Interviewer: The target is a polyketide synthase dehydratase domain-containing protein from Alistipes, possibly just one domain of it. Its sequence is: MLRNELYTLEQLGGGPAEGAARCFRVRLNAAHPLFAGHFPGQPVLPGVCTLDMVREALSEAVGRPCRFTAVRDCKFTAPVDPRLTQQLEISLRADAGRIDATVTDRERTVLKLKASYTDLHV

The starting binder is a nanobody: EVQVVESGGGLVQPGGSLRLSCAASGFPSGDRLMEYGWYRQAPGNQHERVAIIFGGGTTEYPDSVKGRFTISRDNAKNTGYLQMNSLKSEDTAVYYCAAFSFYHFWEYYWGQGTQVTVSS

Folding the sequences together gives this model.
């Protein structure tokens, strides 16, 4: 379980307005054991962990657990070193089973994602 | 039952080339955004990440190997590769691969390492 161990997620302001971006703040746990193994002496956030952060943010925006069903475009545009980057921001727009999301470190883009999703019935 | 196996190491002269492979097996088929990373551990306890390929295909290298090493992958074979060119004696190390998948992002999958020796 990555959320609340590797990172925390907090929704920032903004409402459920149609077409409006929803924004979230991620705080990384630089002491998480994942970084000792990825990679020793030179930690870097795995891209799949950044995808999990977006999925968790999407689930909060939708109000139910979600999963990605297709990835139409996924570009990791900068590595994240947890010794230098303690926070990330997620901006996403989701409608009709489609999500567009951007993850940034201040002004530096880390990930651009376009995907399809469905909610999970648990 | 996820396994990572490195291969392709050996003895090579300075200026030579080697291609390392990282065979990852036991991952679910389908929606995989496989990431691979290579790191090396040299004598004297120096260890260093030498390449990473993210799920979207972006690559990253430290200055020590940039322009000489190239990471790549073949998602159909669940295999990552490290092409090492213009090898130098300081590249002598045990090279380890890590593989990550979307379904198994909670766990590291490391190989046992493959020895690369660059010697005259």

Where on the target does it sit?

Designer: It covers a largely hydrophobic site that includes the target's loop residues H38 and F39, helical residues G47, V48 and L51, and strand residue F76. Numbering runs sequentially along each chain, with no antibody scheme. All structures and binding effects here are computed estimates, which experiments would have to confirm.

Interviewer: The first candidate pairs S101R with Y108Q in the binder's CDR3. How does it do?

Designer: Predicted affinity falls. Binder S101 only grazes target V48, while Y108 rests against the target's L34, G37 and H38. The variant has no reliable pose, so crowding by arginine and loss of the ring both remain possible causes.

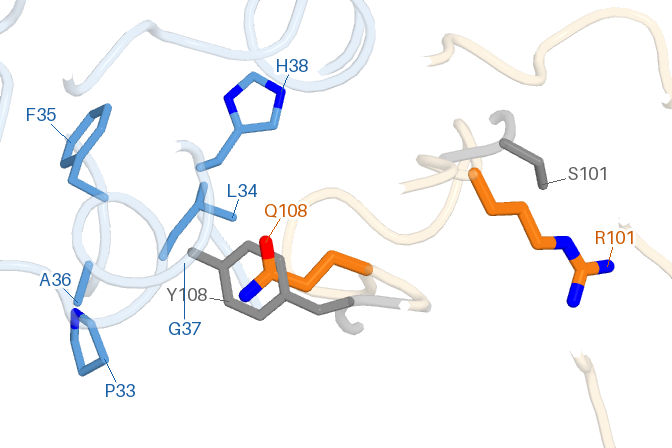
S101R and Y108Q are overlaid on the earlier pose, with old side chains gray, new ones orange and target residues, including L34, G37 and H38, blue. Throughout, dashed lines are the polar contacts of just the one model drawn; the description keeps to bonds found in a majority of the models.

Interviewer: What about F100R with S101N, in the same loop?

Designer: That pair is inferior by the score. Binder F100 lies against target H38, and the mutant cannot be placed with confidence. A charge may be a poor substitute for that ring, though S101N could also contribute.

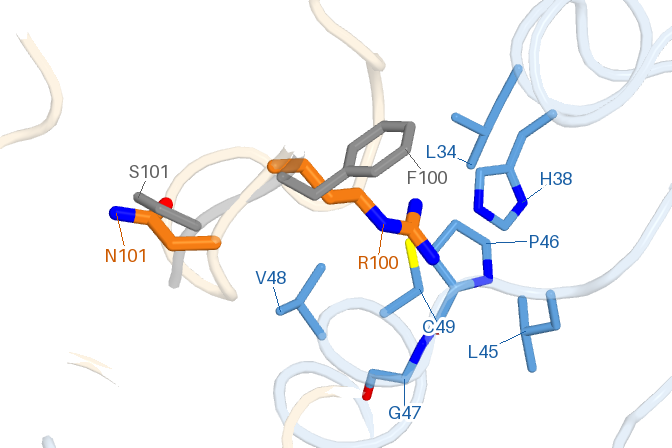
F100R and S101N are overlaid on the earlier pose near target H38, P46 and V48.

Interviewer: And W106F alone, also in CDR3?

Designer: It is disfavored by the calculation. The tryptophan contacts target L2. A smaller ring might cover that leucine less well, but its position is uncertain.

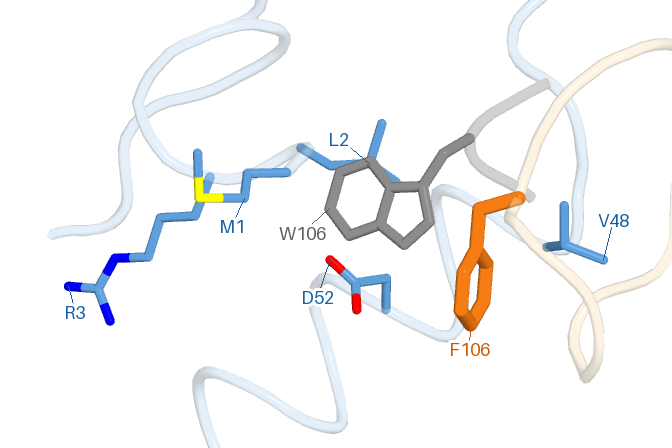
W106F is shown on the earlier pose beside target M1 and L2.

Interviewer: What does A98K do at the base of CDR3?

Designer: Predicted affinity falls. The alanine just brushes target F39, and no dependable pose emerges with lysine. I infer that a long, charged side chain fits poorly beside this hydrophobic ring.

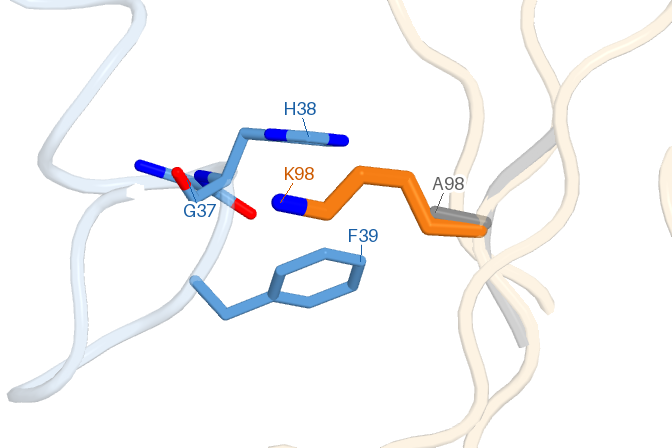
A98K is shown on the earlier pose near target G37, H38 and F39.

Interviewer: Moving to CDR2, how does E60A compare?

Designer: By the score, it is inferior to the start. The glutamate leans on target P79. Alanine may be too short to reach it, although there is no trustworthy pose to check.

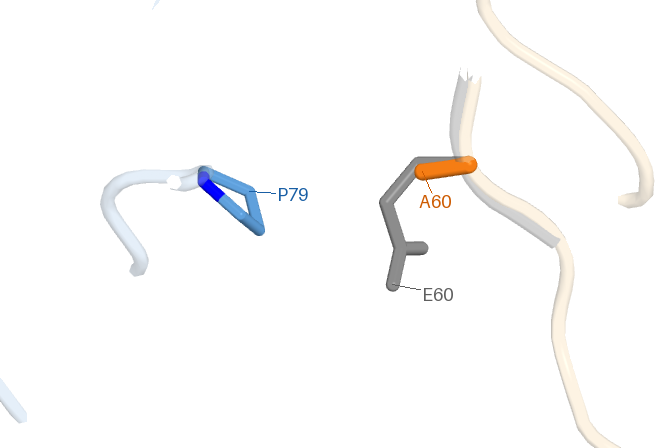
E60A is overlaid on the earlier pose beside target P79.

Interviewer: And G56L in that loop?

Designer: The calculation disfavors it. The glycine lightly touches the target's C74 and F76, and the variant's placement is unresolved. Leucine could lack room there, or the loop may need glycine's backbone freedom.

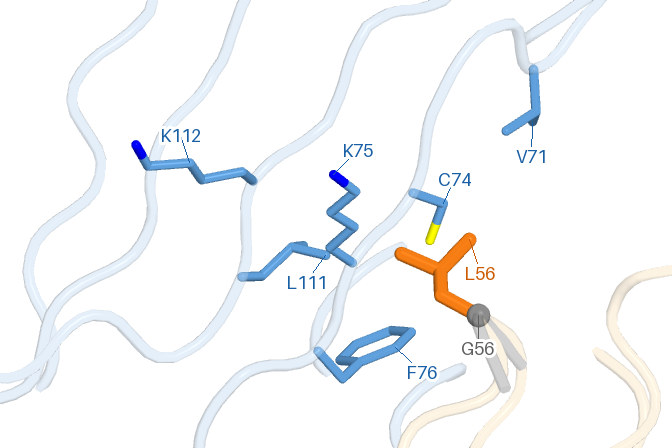
G56L appears on the earlier pose near target C74, K75 and F76.

Interviewer: What happens with the nearby mutation F54K?

Designer: Predicted affinity falls, so the start remains the running best. Binder F54 meets target F76, ring against ring. Lysine gives no convincing pose, and plausibly loses a useful hydrophobic contact.

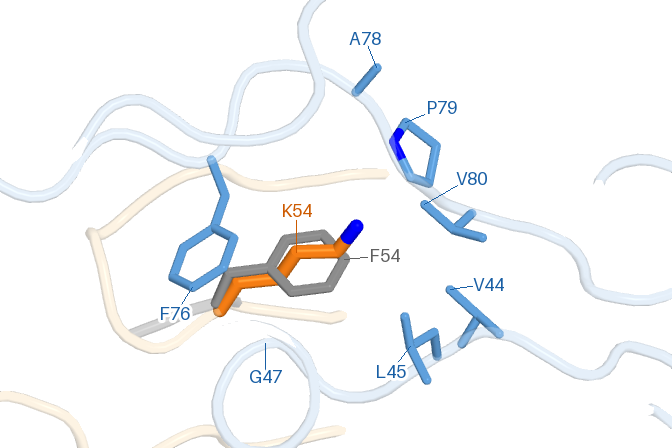
F54K appears on the earlier pose near target G47, F76 and P79.

Interviewer: Suppose G37Y in CDR1 comes together with F105L in CDR3?

Designer: Predicted affinity rises sharply, and this becomes the running best. Binder G37 only skims target F39, whereas Y37 lies against the target's H38 and V44 and hydrogen-bonds to the backbone of its G47. Binder L105 keeps the phenylalanine's contacts with target L2 and D52 and adds V48.

Elsewhere, the binder's L33, H47 and F102 gain contacts with target L51, F39 and D52, respectively. Binder Y39 loses target P40, and binder R49 loses target F39 and a hydrogen bond to the Q42 backbone. Tyrosine filling an empty space is an attractive explanation, but neither mutation is tested alone.

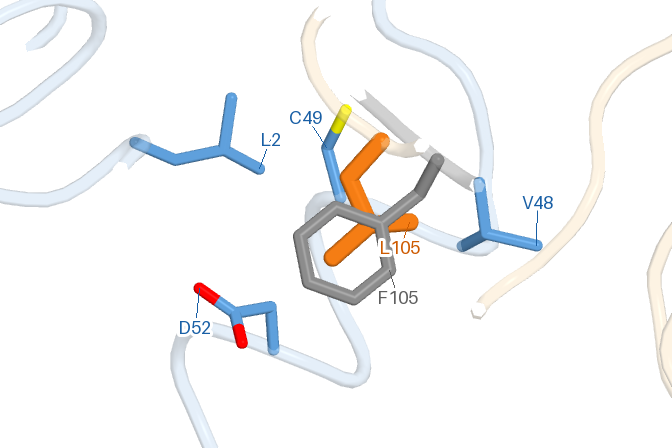
F105L is shown with target L2, V48, C49 and D52.

Interviewer: With both carried forward, what does Y36M do in CDR1?

Designer: It is inferior by the score. Neither side chain holds a steady target contact, so the effect is probably indirect. Binder Y37 loses its hydrogen bond, while binder H47 and Y108 lose target F39 and L34, respectively. A new hydrogen bond from binder R32 to the target's V71 backbone and a contact from binder E35 to target P46 apparently do not compensate.

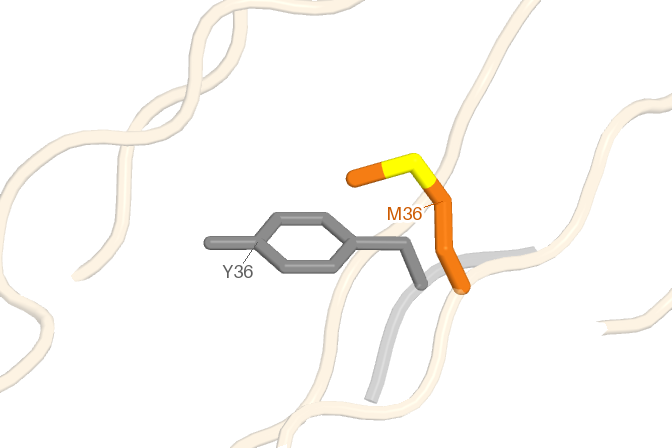
Y36M is shown with no target residue close enough to draw.

Interviewer: How about F54L with L105Y?

Designer: Predicted affinity falls steeply. In the running best, F54 contacts the target's G47, F76 and P79, and L105 contacts its L2, V48 and D52. Both patches are altered and no reliable pose results, so the cost cannot be divided between them.

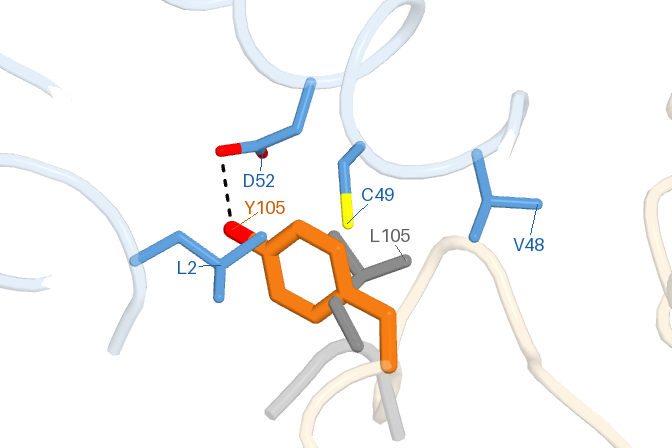
L105Y is shown near target L2, V48 and D52.

Interviewer: And F54I with Y108F?

Designer: The calculation strongly disfavors that candidate, and its pose is uncertain. Isoleucine replaces the flat ring beside target F76 with a branched chain, while binder Y108, which contacts target L34 and G37, loses its hydroxyl. Hydrophobicity alone may not suffice at position 54, though the second mutation clouds that inference.

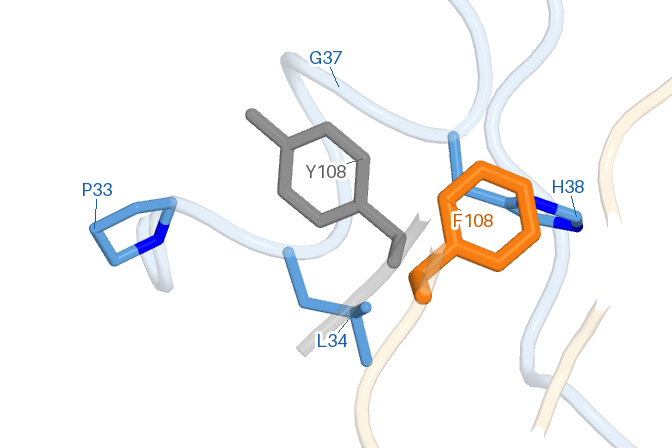
Y108F is overlaid on the earlier pose near target L34, G37 and H38.

Interviewer: What comes of reversing a CDR1 charge with R32D?

Designer: It is superior by the score and joins the running best. Neither arginine nor aspartate touches the target consistently, so the contacts do not explain the gain.

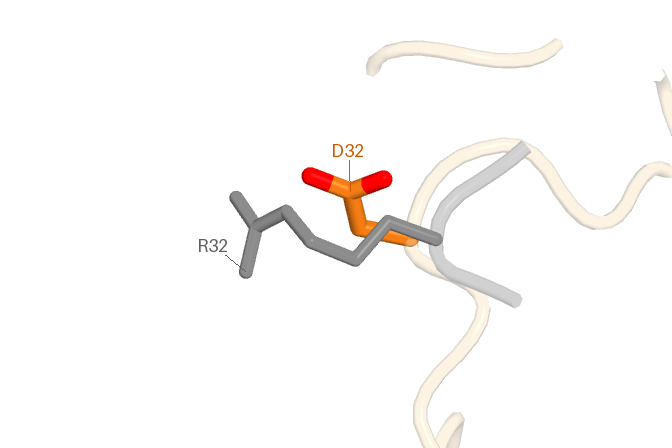
R32D is shown with no target residue within drawing range.

Interviewer: On that background, what about G55P in CDR2?

Designer: Predicted affinity rises, and the proline is carried forward. Glycine scarcely reaches the target's C74 and F76, but proline nestles against its G47, V48, L51 and F76. The compact ring probably fills a hydrophobic hollow and may stiffen the loop. Meanwhile, binder E35 shifts its packing from target V48 to P46, binder F100 picks up V48, and binder Y37 loses its hydrogen bond to target G47.

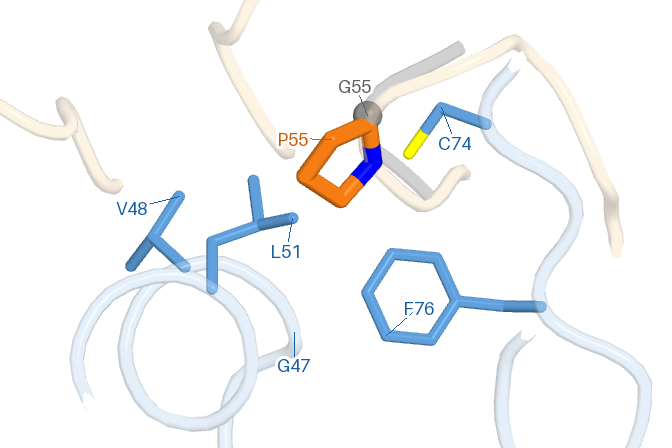
G55P is shown with target G47, V48, L51 and F76.

Interviewer: How does F54S fare next to that proline?

Designer: It is disfavored by the calculation. Serine still touches target F76 but gives up the phenylalanine's contacts with G47 and P79. This suggests that the ring's breadth matters, consistent with the other replacements at position 54.

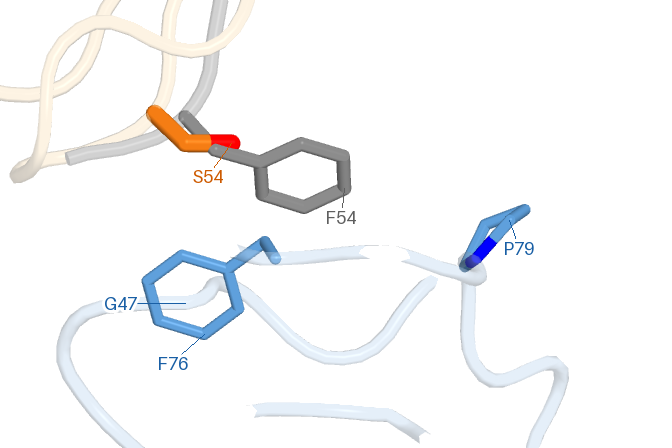
F54S is shown with target G47, F76 and P79.

Interviewer: And P55W?

Designer: That is far inferior by the score. Tryptophan keeps target V48 and L51 but exchanges G47 and F76 for V71 and C74. Binder L33 loses target L51 and V71, and binder E35 moves from target P46 back to V48. Although binder Y37 regains its hydrogen bond and Y96 reaches target F39, the bulky ring seems to displace more useful packing.

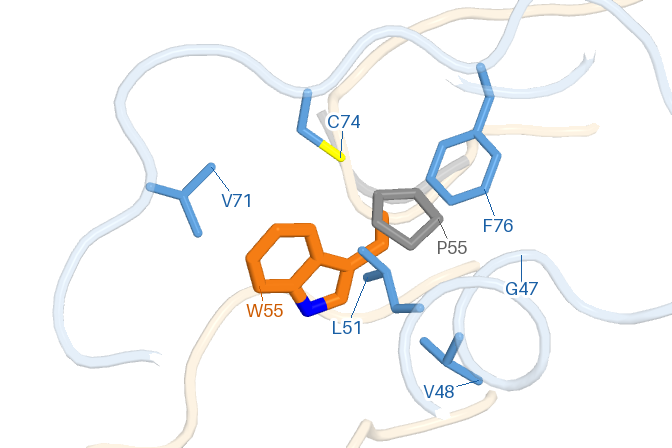
P55W is shown with target V48, L51, V71 and C74.

Interviewer: What if L105G removes that CDR3 side chain?

Designer: Predicted affinity is essentially unchanged, and the running best keeps leucine. Glycine loses the contacts with target L2, V48 and D52, which suggests that they contribute little overall.

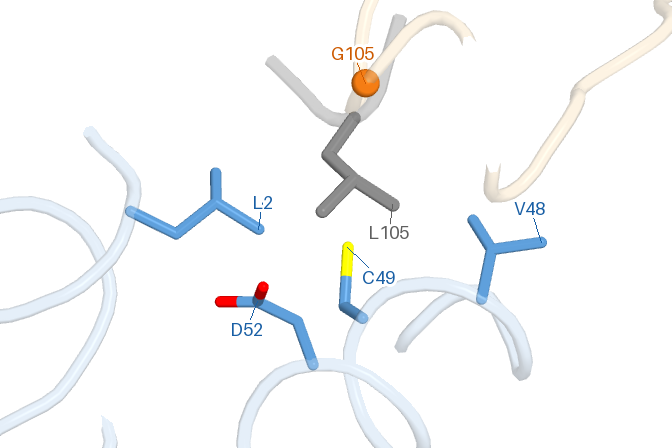
L105G is shown near target L2, V48 and D52.

Interviewer: And L105R?

Designer: It is about level by the score, so leucine stays. Arginine leaves the same three target residues and only grazes M1, while binder W106 gains target V48. No salt bridge to target D52 appears.

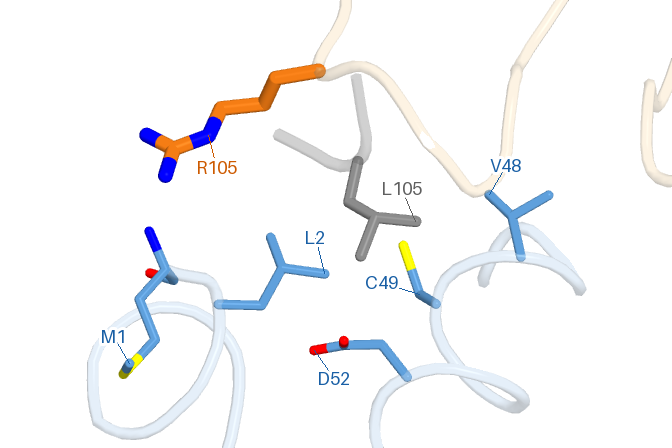
L105R is shown near target M1, L2, V48 and D52.

Interviewer: Which design is best overall?

Designer: The one carrying R32D, G37Y, G55P and F105L. It is far superior to the start by the score, and its interface is predicted with confidence. Its sequence is: EVQVVESGGGLVQPGGSLRLSCAASGFPSGDDLMEYYWYRQAPGNQHERVAIIFPGGTTEYPDSVKGRFTISRDNAKNTGYLQMNSLKSEDTAVYYCAAFSFYHLWEYYWGQGTQVTVSS

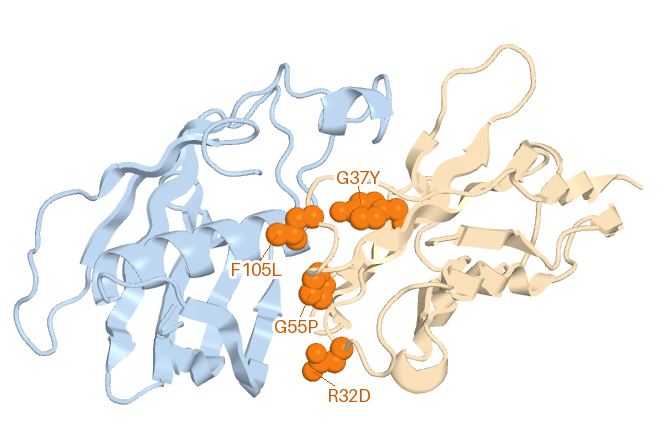
The whole final complex is shown with the target pale blue, the binder pale orange and the side chains that differ from the start as orange spheres.

Interviewer: So what does this target want from a binder?

Designer: The predictions favor close hydrophobic packing around the target's G47, V48, L51 and F76, with an aromatic ring at binder position 54 and a compact proline at 55. They place binder Y37 and F100 against target H38, though both are tested only in pairs, and prefer tryptophan to phenylalanine at 106, beside target L2. Binder E60 is worth keeping near target P79. The binder's E35 and T58 supply modelled hydrogen bonds to the target backbone, and its L33 and F102 cover target L51, but none of these four is varied.

Away from steady contact, the calculation prefers aspartate to arginine at binder position 32 and tyrosine to methionine at 36, while position 105 accepts leucine, glycine or arginine. The predictions argue against removing the ring at 54, putting tryptophan at 55 or leucine at 56, and placing lysine at 98.